Q: What is the starting design, and how does it sit on its target?

A: It is a 79-residue minibinder against a cyclic nucleotide-binding domain-containing protein from Gammaproteobacteria. All structures and binding effects here are computed estimates, which experiments would have to confirm.

Target: MDEQRIDLLMQVPVFGAIRKDIIARLVEKAPLIQVQQGDYLFHEGDKGTSMYIIESGRMSVIKHWDGDKYLLKQLSQGDCIGEMALFDFFPRSASIISTEKTELIEITAEDLLNIYHRDLEQFTLLQMNLGREVTRRLRNADERLFEKRMQTSIDGDEVSFHPYIEIKEIQH

Starting binder: MSEYERLKEALAELKKLPDTPLNHVRIGILIAAILYASEEDPDYDFEEENEEFLKKLFKKDPEVYKEFLERLEKARKEQ

Here is the predicted structure of the unmutated complex.
Amino acid sequence: MDEQRIDLLMQVPVFGAIRKDIIARLVEKAPLIQVQQGDYLFHEGDKGTSMYIIESGRMSVIKHWDGDKYLLKQLSQGDCIGEMALFDFFPRSASIISTEKTELIEITAEDLLNIYHRDLEQFTLLQMNLGREVTRRLRNADERLFEKRMQTSIDGDEVSFHPYIEIKEIQH
Amino acid sequence: MSEYERLKEALAELKKLPDTPLNHVRIGILIAAILYASEEDPDYDFEEENEEFLKKLFKKDPEVYKEFLERLEKARKEQ
């Protein structure tokens, strides 16, 4: 039954102040995605139109640069993935790989349109929540700092990300 | 190009797409994102840039539009 999924989603920032009945209808219609350990949800550069929220499991955010893989961060229950893709103009900025069996809810712009038609006030709150998450992602130092370091020569600087070339445990 | 500038370019491209309710929803979310991202841009005038579109988005309930503007202004000041 979807009650546990609904209760989980009520605690996610994207759904802050969103009523339970709105979330319940979203869970009813949205696919549950399962990604096995070692499999990718998507790859950097892919065209995609969905965002996801992790309901269980663990995933790693990976960037590719000059033939090497770099771990940016790890994600777990409640984390949002790929909200920039809602707009159809932003290719996936990183690869997402499961490090254990992971279940996610997939959310599309059509799902958001359904909320807009049904309850304009609740859509207004959700729109603000999503705008904040999109902007927070853009201000996330992990991805911005990685791109900045890879595009510029940085002499003498300590690298705070994991520029680890040997991510052997995360099957490619 | 900054991520804020990329969002503004994306908005311009979305506005060129067919005038459908789905695209209106996308534009509305992007407008909210741009407001949150614009804190360091003193030339950004949210109302001048977006009023016509937002009135269209919320035309079936103008009171909700007023509430939306109040919530956005409050959110911007709290950043």

Binder helix 2 lies across a largely hydrophobic target surface that includes F87, L113, F123 and V134. Helix 1 meets target F89, F90 and L138, while helices 3 and 4 cover the stretch from Y116 to M128. Throughout, residues numbered up to 79 are the binder's, and higher numbers are the target's.

Q: How does a variant with L22V, E67N and F68H compare?

A: The modelled interaction is about as strong as before, so the starting design remains the reference. N67 removes a negative charge near target E121, and H68 hydrogen-bonds to Q127, but the shorter V22 loses E110 and L113. Gains and losses may cancel.

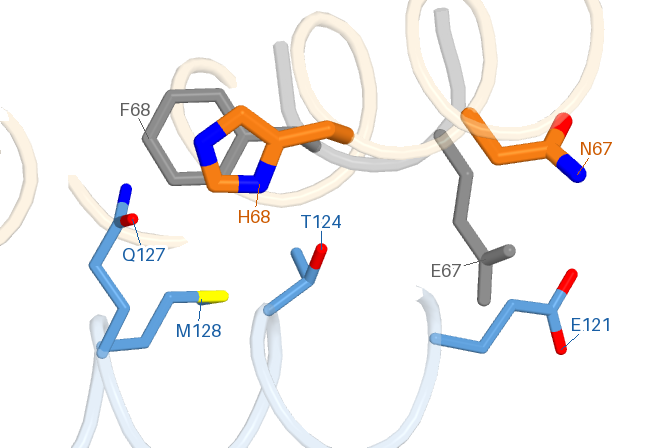
F68H and E67N near target E121, T124, Q127 and M128, with old side chains gray, new ones orange and target residues blue. Throughout, dashed lines are the polar contacts of just the one model drawn; the discussion ignores those that don't recur across predictions.

Q: What about E67K alone, in helix 4?

A: This variant is expected to be a stronger binder and becomes the reference. Lysine forms a salt bridge with target E121, so turning repulsion into attraction probably explains the gain.

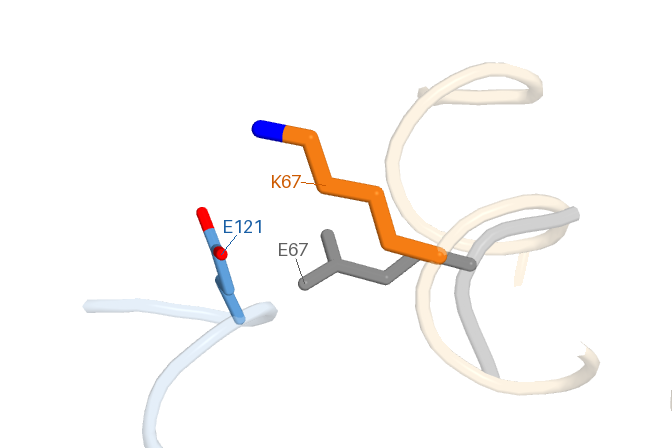
E67K beside target E121.

Q: And I29F, in helix 2?

A: The modelled interface deteriorates, and I29 stays. Isoleucine rests against target F87, Q127 and L130; phenylalanine also reaches L112, F123 and L126. Touching more need not mean fitting better, and the rigid ring may crowd this site.

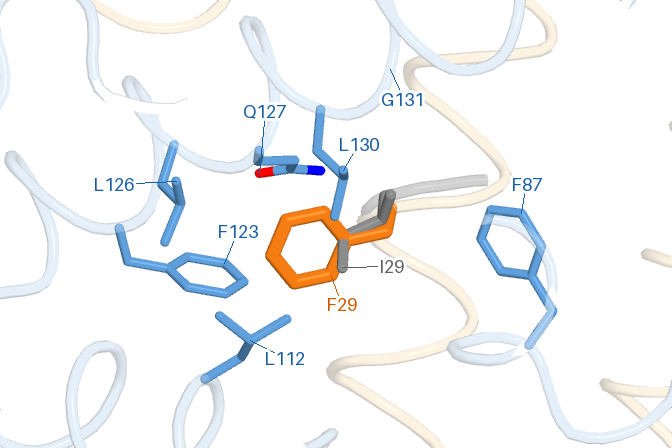
I29F among target F87, L112, F123, L126, Q127 and L130.

Q: What do R6K, L35A and L57K do together?

A: They are expected to help, and all are carried forward. K57, in helix 3, still lies against target Y116 and F123, but trades a backbone hydrogen bond to Y116 for a bond to Q127. Binder H24 also engages Y116. Neither K6 nor A35 holds a steady target contact, and no single substitution can be credited.

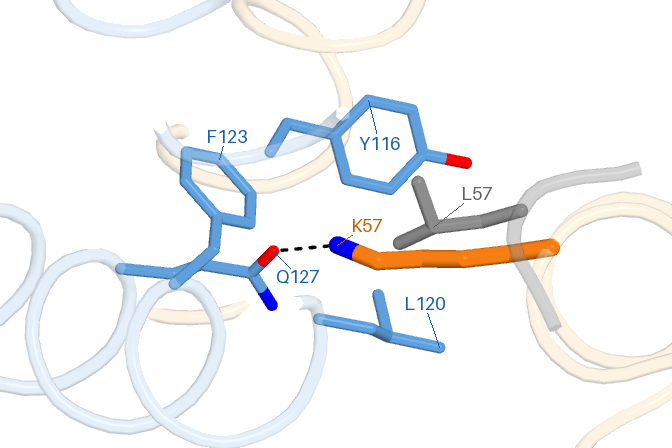
L57K with target Y116, L120, F123 and Q127.

Q: How do K6R, H24R and S38E fare?

A: By the model, this variant is far less likely to bind, so it is dropped. R24 loses histidine's hydrogen bond and packing with target Y116, while R6 and E38 merely graze the target. The bond from binder G28's backbone to Q127 and the salt bridge from E39 to R139 also vanish, suggesting that helix 2 sits less well.

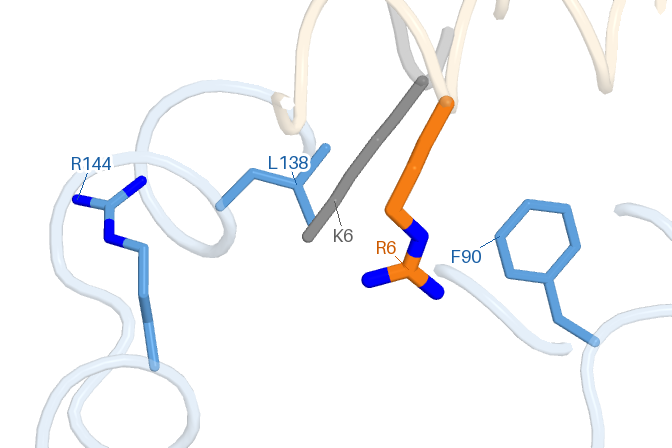
K6R near target F90, L138 and R144.

Q: What does I29F do in the current reference?

A: It is expected to hurt badly and is again set aside. The model cannot place the binder reliably, so there are no new contacts to read. Both results with phenylalanine suggest that the site between target F87, Q127 and L130 suits a smaller side chain.

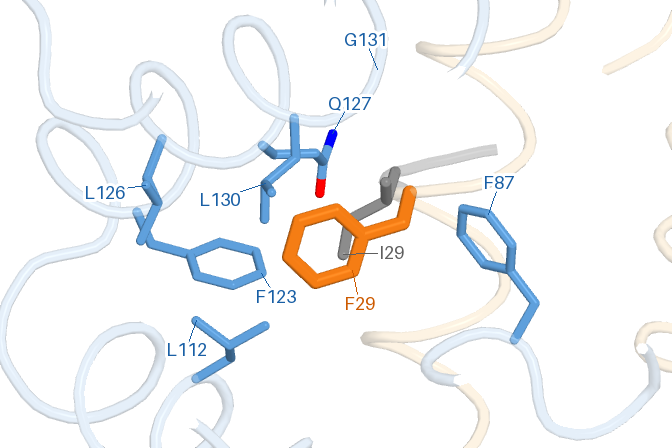
I29F with target F87, F123, Q127 and L130.

Q: What about A33H with F58I?

A: A much weaker binder is expected, and the reference stands. No dependable binding arrangement emerges. A33 normally sits against target G131 and V134, where histidine may lack room, and F58 covers L120 and T124. Either substitution could be responsible.

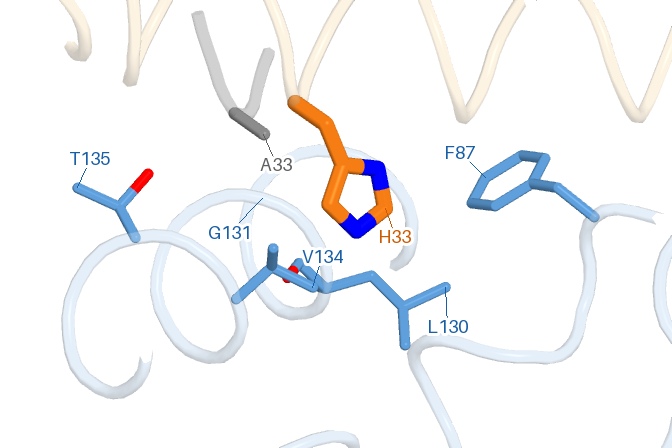
A33H facing target F87, G131, V134 and T135.

Q: And K57L with L72I?

A: The modelled interface improves, making this the reference. L57 regains its backbone bond to target Y116 and gives up lysine's bond to Q127. Binder V25 recovers L112, though H24 leaves Y116. I72 touches M128 just as leucine did. Leucine's return may suit the aromatic Y116 and F123, but both directions of that swap appear in improved variants, so its own contribution is unclear.

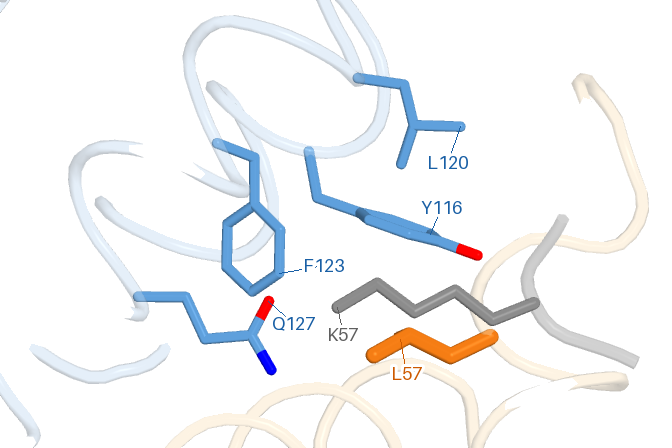
K57L with target Y116, L120, F123 and Q127.

Q: What happens with L57I?

A: The modelled interaction gets weaker, so leucine stays. Isoleucine keeps the backbone bond to target Y116 but no longer packs against that ring or F123. Leucine and lysine both reach them, suggesting that branching close to the backbone is the wrong shape here.

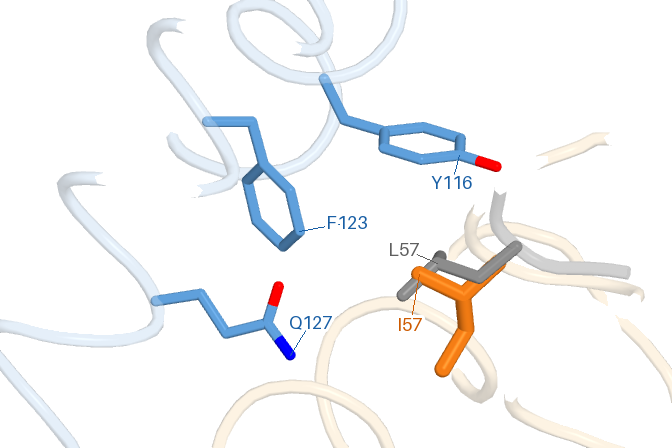
L57I beside target Y116, F123 and Q127.

Q: How about L7M with I29L?

A: The variant is expected to bind about as well as the reference, which is retained. M7 covers target L138 as leucine did. L29 keeps F87 and Q127 and exchanges L130 for L112 and F123, while binder R26 swaps its bond to L86 for a salt bridge with D88. Both positions seem to tolerate similar aliphatic residues.

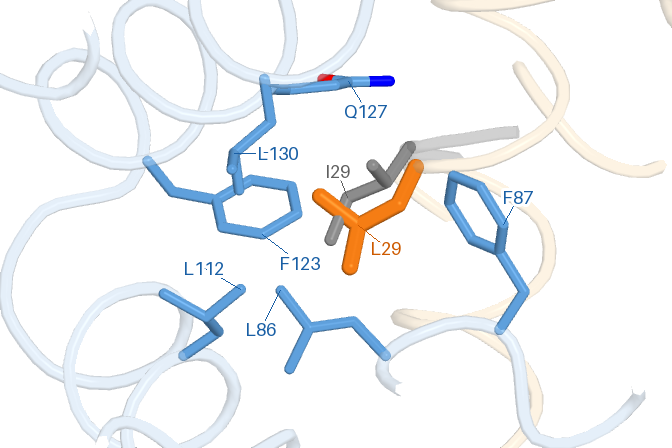
I29L among target F87, L112, F123, Q127 and L130.

Q: What do E3I and G28N do?

A: The modelled interface deteriorates sharply, and neither is kept. The contacts do not explain this: I3 keeps target L138, adds R139 and removes a like charge near E147, while N28 preserves the backbone bond to Q127. Possibly a side chain is hard to accommodate where glycine lets helix 2 approach closely.

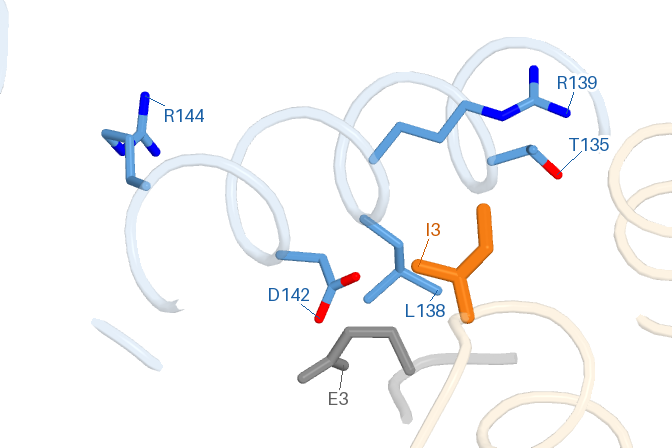
E3I near target L138, R139 and R144.

Q: And R26F with L30I, both in helix 2?

A: The pair is expected to hurt and is discarded. F26 lies against target L86, F87 and A109, but cannot make arginine's hydrogen bond to the L86 backbone. I30 still meets F87. The missing bond is a plausible cause, though it is not tested alone.

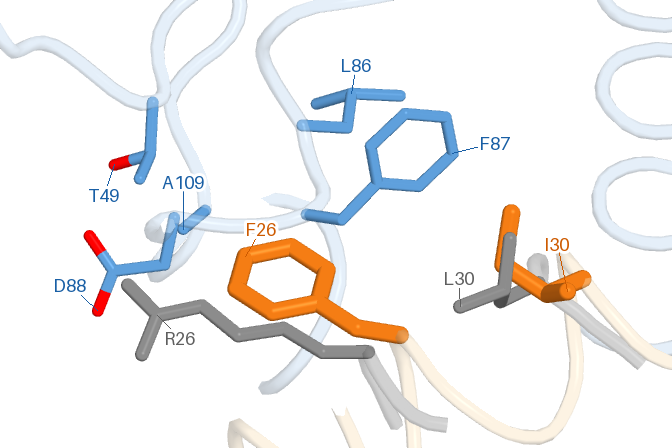
R26F and L30I with target L86, F87, D88 and A109.

Q: What about R26V, I29L and A33M?

A: This variant is much less likely to bind, by the model, so the reference holds. V26 loses target A109 and the L86 bond. M33 reaches F87, while L29 loses F87 and L130. Since an earlier variant tolerates I29L, suspicion falls on shortening residue 26 or enlarging residue 33.

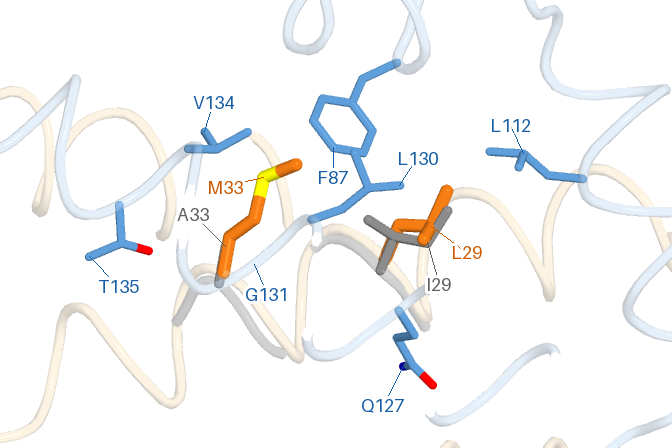
I29L and A33M near target F87, L112, Q127, G131 and V134.

Q: How do Y36I and A37K compare?

A: A weaker binder is expected, and both are left out. Tyrosine spans target M128, G131, R132 and T135 and hydrogen-bonds to the M128 backbone, while its own backbone bonds to R139. Isoleucine retains only the packing with R132 and T135. K37 settles against T135, apparently without compensating.

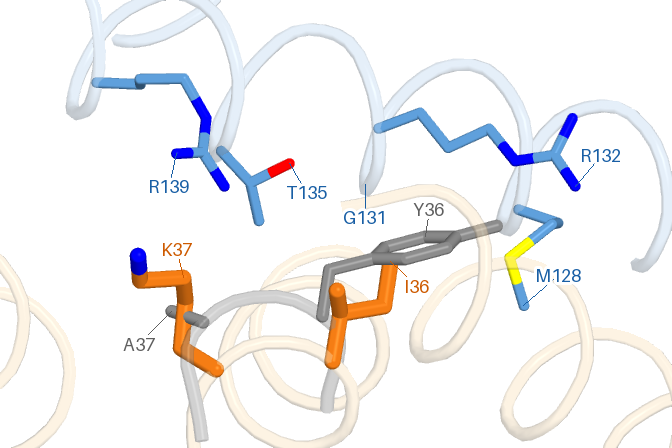
Y36I and A37K with target M128, G131, R132, T135 and R139.

Q: And E13I, L22K and Q79E?

A: The modelled interaction weakens, leaving the reference unchanged. I13 keeps target F89, and E79 trades a hydrogen bond to R139 for a salt bridge with R132. K22 loses L113, perhaps because a charged side chain suits that hydrophobic neighbour poorly, but its effect cannot be separated from the others.

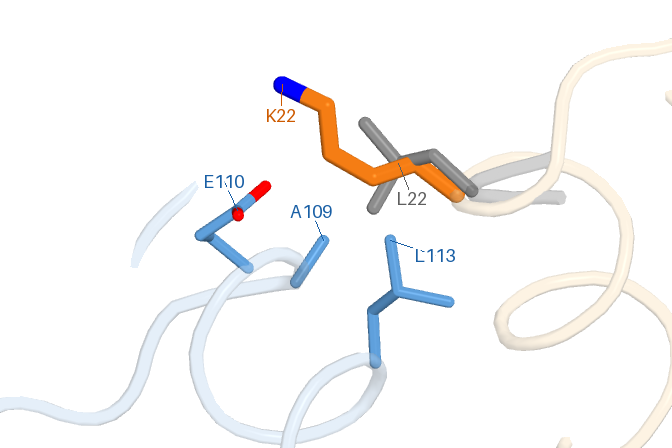
L22K beside target A109, E110 and L113.

Q: Which design is best overall?

A: The reference carrying R6K, L35A, E67K and L72I. It is expected to be a much stronger binder than the starting design, and its interface is modelled with confidence.

Final binder: MSEYEKLKEALAELKKLPDTPLNHVRIGILIAAIAYASEEDPDYDFEEENEEFLKKLFKKDPEVYKKFLERIEKARKEQ

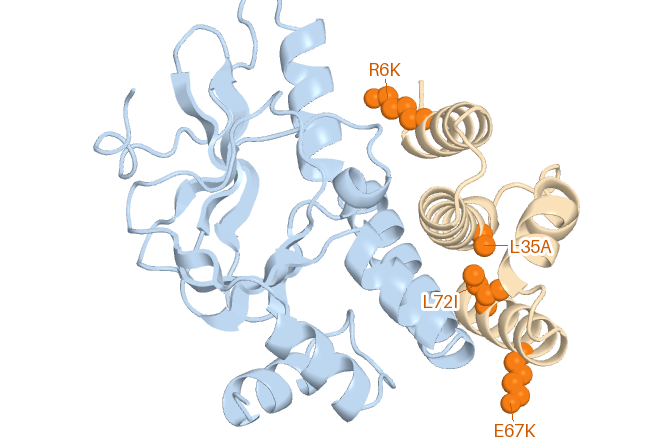
The final complex, with the target pale blue, the binder pale orange and side chains that differ from the start as orange spheres.

Q: What does this target want from a binder?

A: The predictions favor a closely fitted helix 2, with aliphatic residues at 22, 25, 29 and 30 covering the target surface around F87, L113 and F123. Position 29 suits isoleucine, or apparently leucine. Position 57 needs to reach Y116 and F123, as leucine does, and a positive charge at 67 complements E121. Evidence from combined substitutions also favors keeping G28 and A33 small, and retaining R26 and Y36, which both pack and hydrogen-bond to the target's backbone. The predictions argue against phenylalanine at 29, isoleucine at 57 and a negative charge facing E121, and, less certainly, against bulk at 28 or 33.